Shaping a minibinder against a bacterial thioredoxin-like protein

The target, a bacterial protein with a thioredoxin-like fold: MQFIVYTRRGDSHGATIAGLIRALLSSRMVAGHVQLIDDPDLLRMNYISNVPTVMLDGSYISSGYVPTRSELETAIDRRQQALALSRSVFENTGDSRRWRR

The starting binder, 73 residues long: SLTKEERFEAAMAEVAKIHPDYREIFKNNPQAKQTFITLLERAKTPEGQVEAFSKMFDMVDAIRRGTFSGAAQ

Co-folded model of the target and the binder:
């Protein structure tokens, strides 16, 4: 799973959020990556109007506020559940070609 | 290809293993059930199916809060 933390230069909240995410991924033994972005051009190009903004696999966890540990944990759990459900349904309904048609 | 009802039941069989209360939630909210069936039908790839389950979680949260309006998106 891929996290992106959008922040501003000189704002320590971004690094704090990224550090917490890395700690959560490690303690839960979840494979993941955290990217910290503070480049104003990249924020503009990605339509980020509020900071901090935290995204997981293209979906927002928070926009314009620092997420709580519980919000981050829920986001990780829900992403893992959605991935596992899709895998389980695929395995239990047979050939993946039926799903893709 | 599976029918709409067969697709819903296959997905719900797996969902109920981790959220057993979801069967009753969808039984009591036919609009939410139809919305989820639509999300599953629109899911044309494995990645789309993952997103359908994510939206289902959001929909159930809205039902529990009393804010569900029948909109999937």
């Amino acid at each position: 799973m891929q996290f992106i933390v959008y922040t501003r230069r000189g704002d320590s909240h971004g690094a704090t959020i990224a550090g917490l995410i890395r700690a959560l991924l490690s303690s839960r033994m979840v494979a993941g990556h955290v990217q910290l972005i503070d480049d104003p051009d990249l924020l503009r190009m990605n339509y980020i109007s509020n900071v901090p903004t935290v995204m997981l696999d293209g979906s927002y966890i928070s926009s314009g506020y620092v997420p709580t540990r519980s919000e981050l944990e829920t986001a990780i759990d829900r992403r893992q559940q959605a991935l596992a459900l899709s895998r389980s349904v695929f395995e239990n309904t047979g050939d993946s070609r039926r799903w893709r048609r | 290809s599976l029918t709409k009802e067969e697709r819903f039941e296959a997905a719900m069989a797996e969902v109920a293993k981790i959220h057993p209360d979801y069967r009753e939630i969808f039984k009591n909210n036919p609009q939410a059930k139809q919305t989820f069936i639509t999300l599953l039908e629109r899911a044309k790839t494995p990645e789309g199916q993952v997103e359908a389950f994510s939206k289902m979680f959001d929909m159930v949260d809205a039902i529990r809060r009393g804010t569900f309006s029948g909109a999937a998106q």

The site centers on a target helix running through Arg78, Ala82, Ser86 and Phe90, flanked by a strand around Ser59 and a tail that includes Trp99. The binder meets it mainly with helices 1 and 4. Structures and outcomes alike are computed, not measured, with each effect judged by comparing modelled interfaces. Every change is in the binder, and the partners a residue touches are always the target's.

We begin by changing Ile18 to Val, Phe53 to Ile and Thr67 to Ser. Ile18 rests on the target's Gln81 and Leu85, Phe53 covers Ala82, Leu85, Ser86 and Val89, and Thr67 has no regular partner. This design is predicted to diminish binding sharply. No reliable complex emerges, perhaps because two smaller side chains leave Leu85 poorly covered.

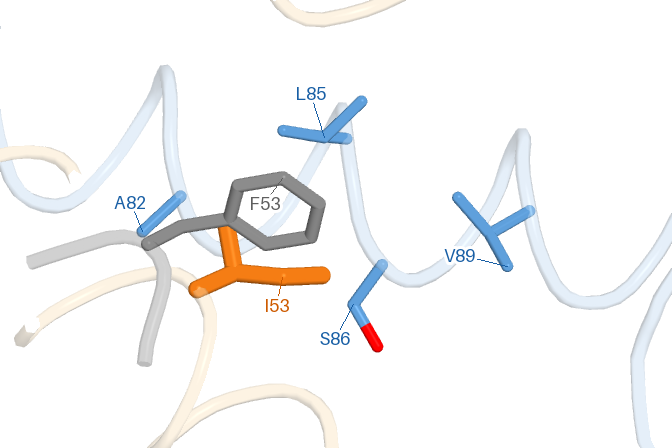
Phe53 to Ile beside Ala82, Leu85, Ser86 and Val89, with the old side chain gray, the new one orange and target residues blue. Dashes in these pictures mark polar contacts in a single prediction; the text follows the consensus of the predictions, so the two can differ.

The second design changes Glu14 to Asp, Gln49 to Lys and Asp58 to Leu. Glu14 touches Ser88 and Val89 and hydrogen-bonds to Asn92, Gln49 hydrogen-bonds to Ser86, and Asp58 grazes Arg78. Predicted affinity falls steeply. The model cannot settle on a pose; Asp may be too short, or Lys unwelcome beside an arginine-rich surface.

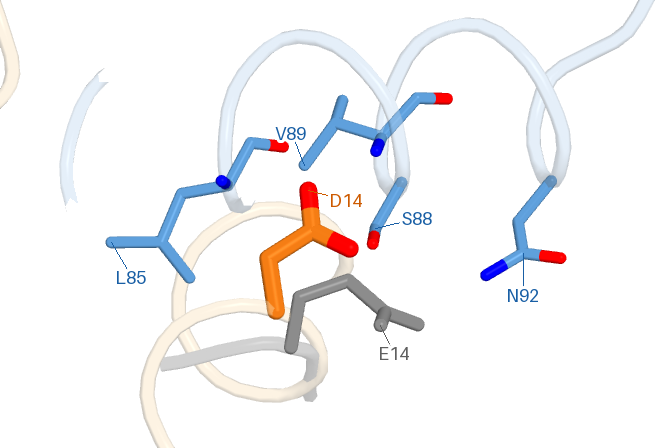
Glu14 to Asp, overlaid on the earlier pose, near Leu85, Ser88, Val89 and Asn92.

Next come Gln31 to Glu, Gln49 to Ile and Phe57 to Glu. Gln31, in helix 3, has no lasting contact, Gln49 bonds to Ser86, and Phe57 lies against Arg78, Gln81 and Ala82. By the model, this design is far less likely to bind. Its placement is uncertain, and losing the ring at 57 is one plausible cause.

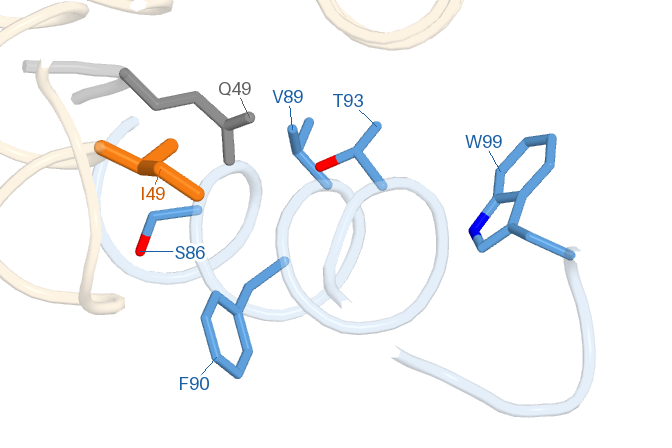
Gln49 to Ile with the target's Ser86, Val89, Phe90 and Trp99.

Now take Leu2 to Glu with Phe53 to Tyr. Leu2, in the opening loop, touches Thr93, while Phe53 sits over Leu85 and its neighbors. Predicted affinity decreases. Glu2 finds no partner, Tyr53 keeps all but Val89, and the binder's Gln49 lets go of Ser86. Either change could be responsible.

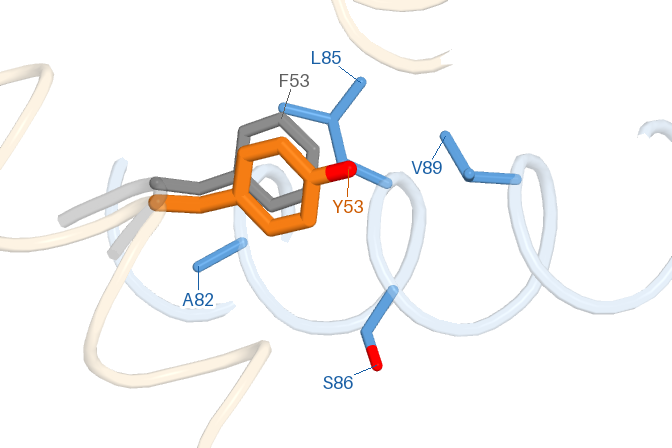
Phe53 to Tyr against Ala82, Leu85, Ser86 and Val89.

At the end of helix 1, we change Ile18 to Arg and His19 to Lys. Ile18 leans on Gln81 and Leu85, and His19 hydrogen-bonds to Gln81. The pair is predicted to diminish binding. Arg18 keeps Leu85 and bonds to Ser88, but Lys19 only brushes Gln81, so the weaker hold on that residue may be the cost.

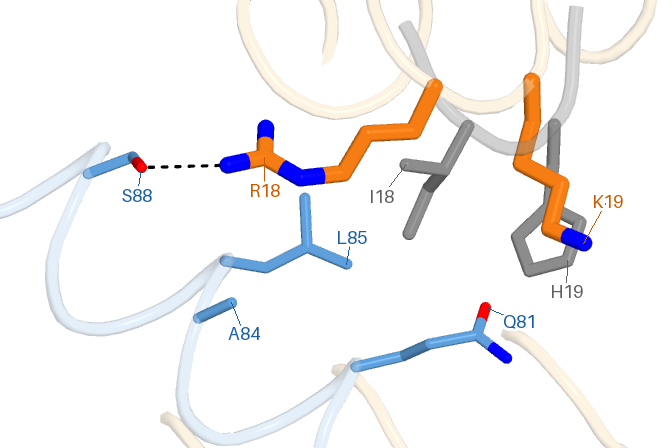
Ile18 to Arg and His19 to Lys near Gln81, Leu85 and Ser88.

Another design combines Glu14 to His with Asp58 to Gln. Glu14 reaches Ser88, Val89 and Asn92, and Asp58 just reaches Arg78. The model rates it less likely to bind. His14 keeps the same partners, Gln58 has none, and the binder's Gln49 loses its bond to the Ser86 backbone. These small shifts offer no clear explanation.

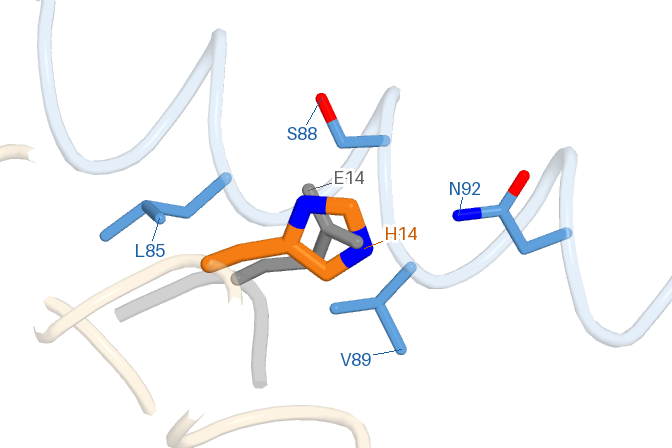
Glu14 to His beside Ser88, Val89 and Asn92.

Within helix 4, we try Gln49 to Leu, Val50 to Ala and Ser54 to Leu. Gln49 bonds to Ser86, Val50 touches Ala82, Leu83 and Ser86, and Ser54 skims Arg79 and Ala82. Predicted affinity increases, and this becomes the running best. Leu49 nestles among Ser86, Val89, Phe90 and Trp99, Ala50 keeps Ala82 and Leu83, and Leu54 meets Arg78, Arg79 and Ala82. The binder's first two residues also engage the target's tail. Burying more nonpolar surface probably outweighs the lost hydrogen bonds, though the three changes share the credit.

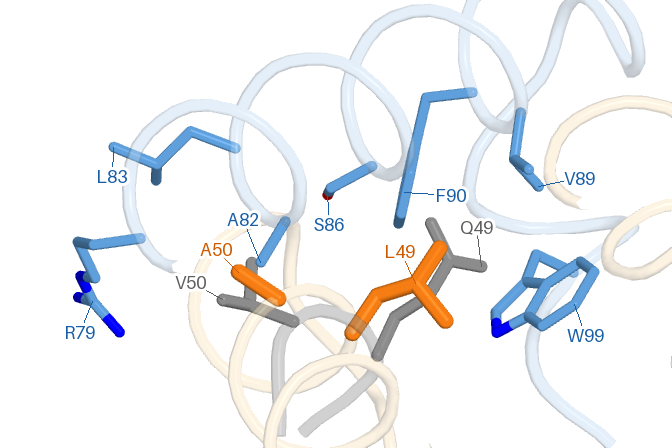
Gln49 to Leu and Val50 to Ala among Ala82, Leu83, Ser86, Val89, Phe90 and Trp99.

On that base come Pro46 to Gly and Asp58 to Ile. Pro46 touches Phe90 and bonds through its backbone to Ser86, while Asp58 lies at the edge of Arg78. The pair is predicted to boost binding, and both changes are carried forward. Gly46 keeps the backbone bond, and Ile58 lightly meets the target's Ser59, Tyr60 and Ile61. The binder's Lys55 bonds to the backbone of the target's Gly58, and Glu47 replaces Glu51 in a salt bridge to Arg79. Helix 4 seems to settle toward the strand.

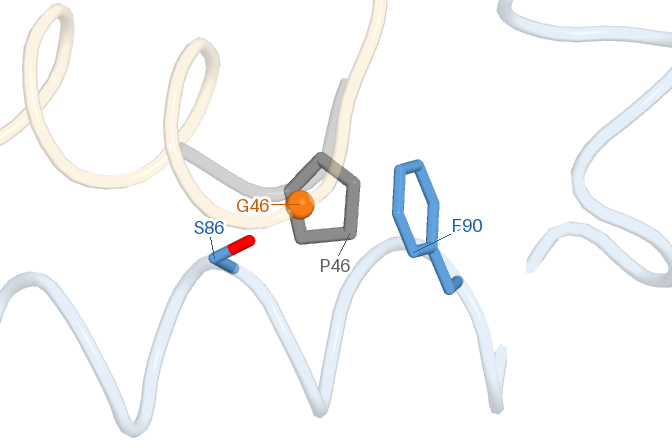
Pro46 to Gly next to Ser86 and Phe90.

We then change Ile18 to Ser and Ile58 to Val. Ile18 rests on Leu85, and Ile58 skims the strand. By the model, binding is less likely than for the running best. Ser18 touches nothing steadily, Val58 only grazes Tyr60, and hydrogen bonds from His19 to Gln81 and Lys55 to Ser59 disappear. The shorter side chains may loosen both edges of the interface.

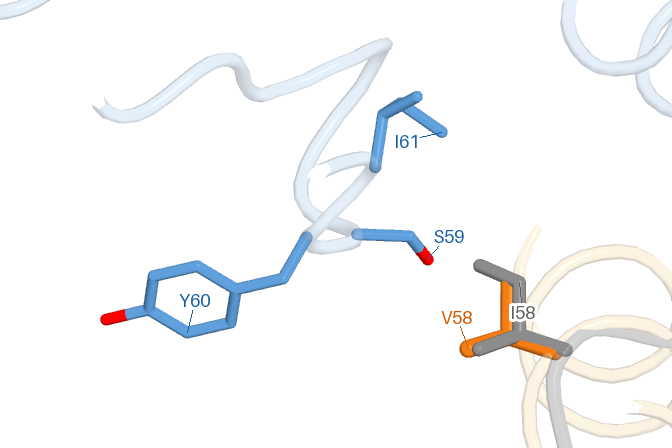
Ile58 to Val near the target's Ser59, Tyr60 and Ile61.

Consider Lys17 to Gln with Glu47 to Tyr. Lys17, in helix 1, hardly reaches Asn92, whereas Glu47 pairs with Arg79. Predicted affinity goes down. Neither replacement holds a contact, and the missing salt bridge is the likelier reason.

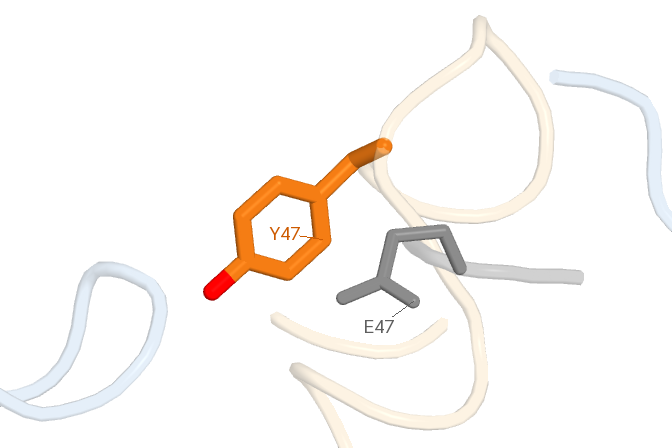
Glu47 to Tyr, with the old binder overlaid on the new pose and no target residue close enough to draw.

The next design changes Ala10 to Val, Phe53 to Tyr and Phe57 to Tyr. Ala10 has glancing contacts with Val89, Thr93 and Trp99, and the two rings line the target helix from Arg78 to Val89. This one is more likely to bind, by the model, and takes over as the running best. Val10 meets Asp95 and Trp99, and the binder's Ala11 also reaches Trp99, although Glu14 loses Asn92 and Ile18 loses Leu85. Tyr53 keeps all four partners, and Tyr57 keeps Arg78, Gln81 and Leu85. A closer grip on the tail may explain the gain, since Tyr53 earlier accompanied a predicted loss.

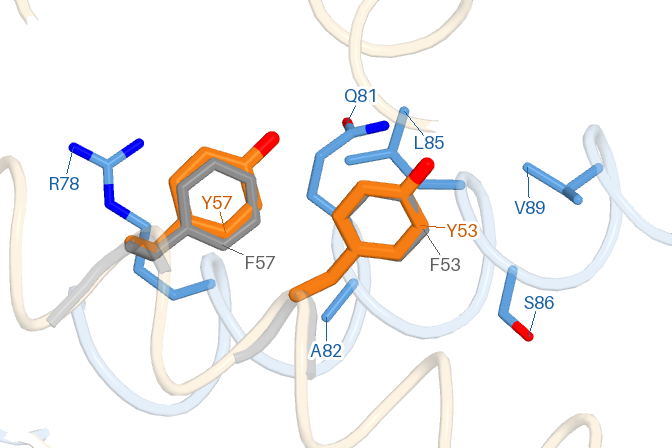
Phe53 to Tyr and Phe57 to Tyr along Arg78, Gln81, Ala82, Leu85, Ser86 and Val89.

From here we try Arg7 to Glu, Leu49 to Phe and Leu54 to Gln. Arg7, in helix 1, lies against Trp99 and bonds to its backbone, Leu49 sits between Ser86, Val89, Phe90 and Trp99, and Leu54 touches Ser59, Arg78 and Arg79. Predicted affinity drops a long way. No dependable pose remains. Glu cannot donate Arg's hydrogen bond, Phe may crowd the pocket, and Gln offers less nonpolar surface.

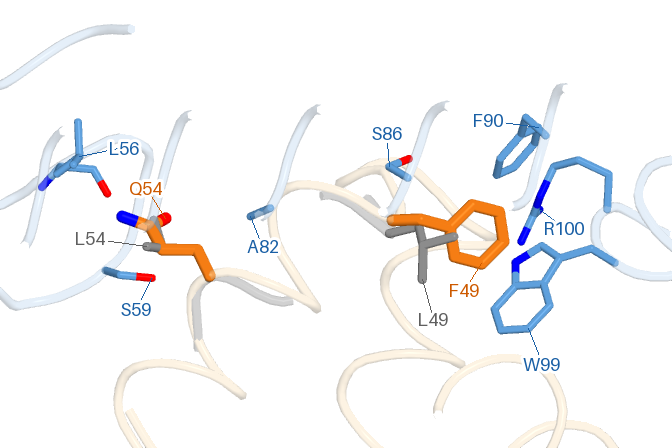
Leu54 to Gln and Leu49 to Phe, overlaid on the earlier pose, near Ser59, Ala82, Ser86, Phe90 and Trp99.

A related design has Glu6 to Met, Arg7 to Asp and Leu49 to Tyr. Glu6 brushes Arg98, while Arg7 and Leu49 both hold Trp99. The set is predicted to diminish binding greatly. The model cannot place the binder with confidence, which again suggests trouble with an acid at 7, a ring at 49, or both.

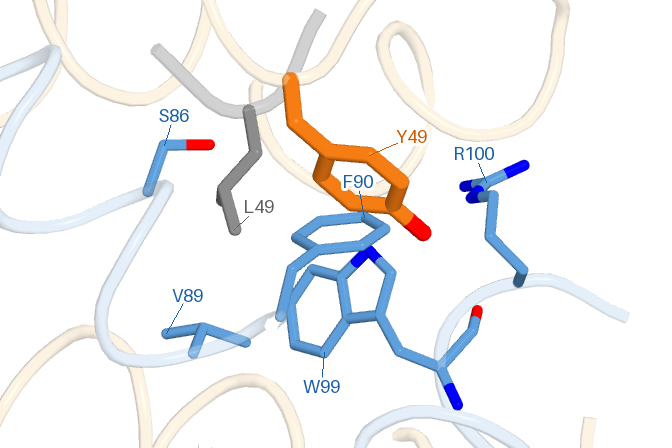
Leu49 to Tyr, overlaid on the earlier pose, among Ser86, Val89, Phe90 and Trp99.

In the loops, we change Leu2 to Val, Lys44 to Phe and Thr45 to Val. Leu2 touches Arg98 and Trp99, Lys44 grazes Arg100, and Thr45 grazes Phe90. The model finds binding less likely. Val2 keeps only Arg98, Val45 has no partner, and Phe44 meets Arg98 and Trp99. Helix 1 gains contacts along the target helix but loses Arg7's backbone bond and Ala11's contact with Trp99, so the new ring may be displacing the tail.

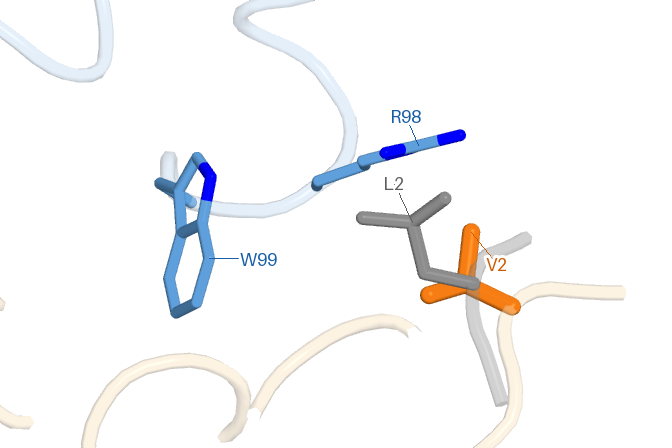
Leu2 to Val beside Arg98 and Trp99.

Then come Arg7 to Thr, Leu40 to Gln and Gly46 to Ala. Arg7 and Leu40, from helix 3, both touch Trp99, and Gly46 bonds through its backbone to Ser86. A large decrease in predicted affinity follows. The complex is left poorly defined, plausibly because two supports for Trp99 go at once.

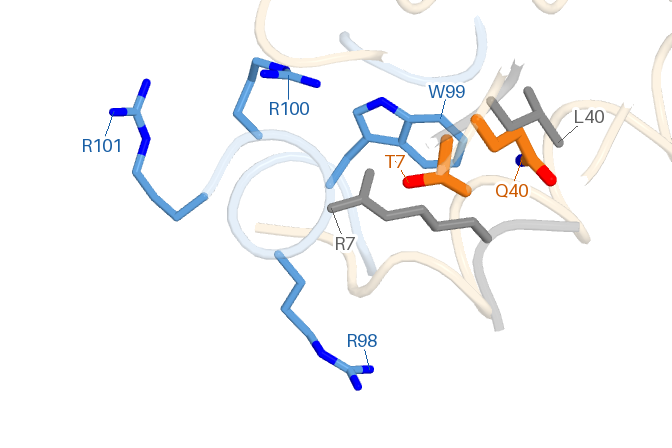
Arg7 to Thr and Leu40 to Gln, overlaid on the earlier pose, near Arg98, Trp99, Arg100 and Arg101.

Take Val10 to Leu, Lys44 to Thr and Leu54 to Asn. Val10 touches Asp95 and Trp99, Lys44 barely reaches Arg100, and Leu54 spans the strand and helix. By the model, this design is much less likely to bind. With no trustworthy pose, we can only suspect crowding at 10 or lost packing at 54.

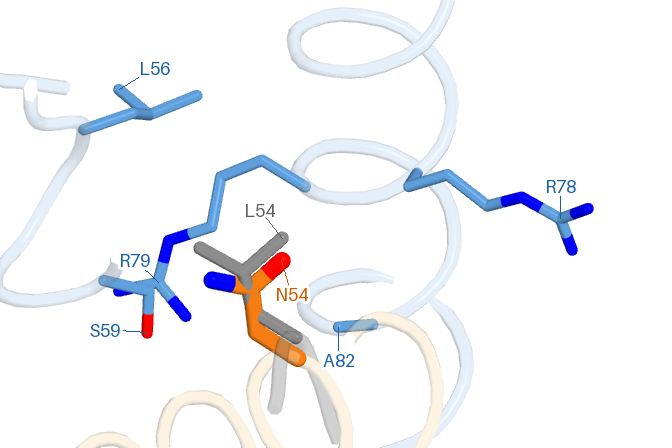
Leu54 to Asn among Ser59, Arg78, Arg79 and Ala82.

Now we pair Arg7 to Val with Tyr53 to Phe. Arg7 bonds to Trp99, and Tyr53 covers Ala82, Leu85, Ser86 and Val89. Predicted affinity decreases sharply. Phe53 keeps the same partners, while Val7 touches Trp99 without the hydrogen bond. The binder's Leu2 and Val10 lose Arg98 and Asp95, and a backbone bond to Trp99 shifts from Ala43 to Leu40. That points toward Arg7, though it is never changed alone.

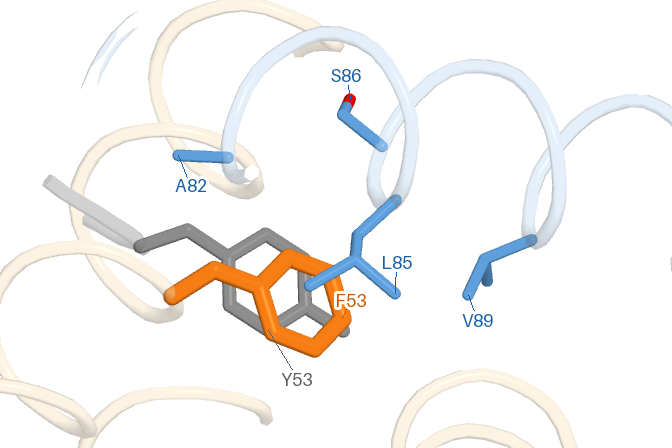
Tyr53 to Phe over Ala82, Leu85, Ser86 and Val89.

We also try Leu2 to Val, Leu49 to Thr and Tyr57 to Glu. Leu2 and Leu49 both touch Trp99, and Tyr57 lies along Arg78, Gln81 and Leu85. These changes are predicted to diminish binding severely. No convincing arrangement is found, perhaps because all three give up nonpolar bulk.

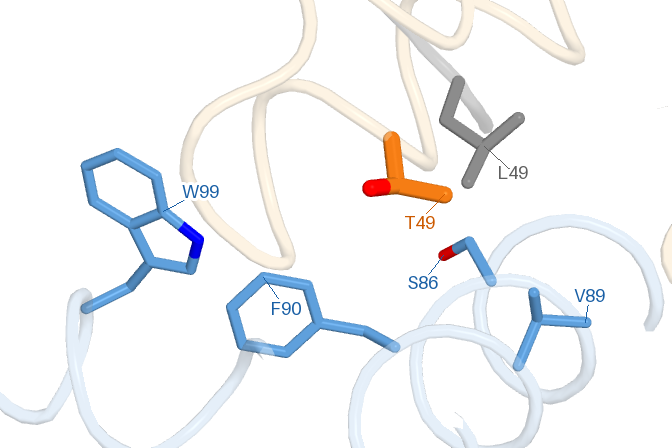
Leu49 to Thr among Ser86, Val89, Phe90 and Trp99.

The overall best is the eleventh design, which has a confidently modelled interface and is predicted to bind far better than the start. It carries Val10, Gly46, Leu49, Ala50, Tyr53, Leu54, Tyr57 and Ile58.

Its sequence: SLTKEERFEVAMAEVAKIHPDYREIFKNNPQAKQTFITLLERAKTGEGLAEAYLKMYIMVDAIRRGTFSGAAQ

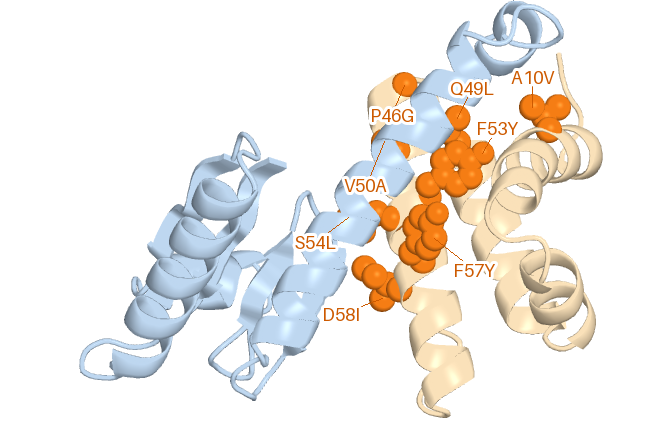
The final complex, with the target pale blue, the binder pale orange and side chains that differ from the start as orange spheres.

So what does this target want? Since the changes come in groups, each preference is an inference. Along the target helix, the predictions favor a largely nonpolar face on helix 4: Leu at 49 reaching Val89, Phe90 and Trp99, a small residue at 50, Leu at 54, and aromatic rings at 53 and 57 over Leu85. Around the target's Trp99, they favor Arg at 7 for its hydrogen bond, with Leu2, Val10, Ala11 and Leu40 supplying packing. At the edges, they favor acids at 47 and 61 facing Arg79 and Arg78, and Gly46 with Ile58 as helix 4 approaches the strand. They weigh against replacing Arg7, putting rings or charge at 49, swapping Leu54 for an amide, shrinking Ile18, or trading the ring at 57 for an acid.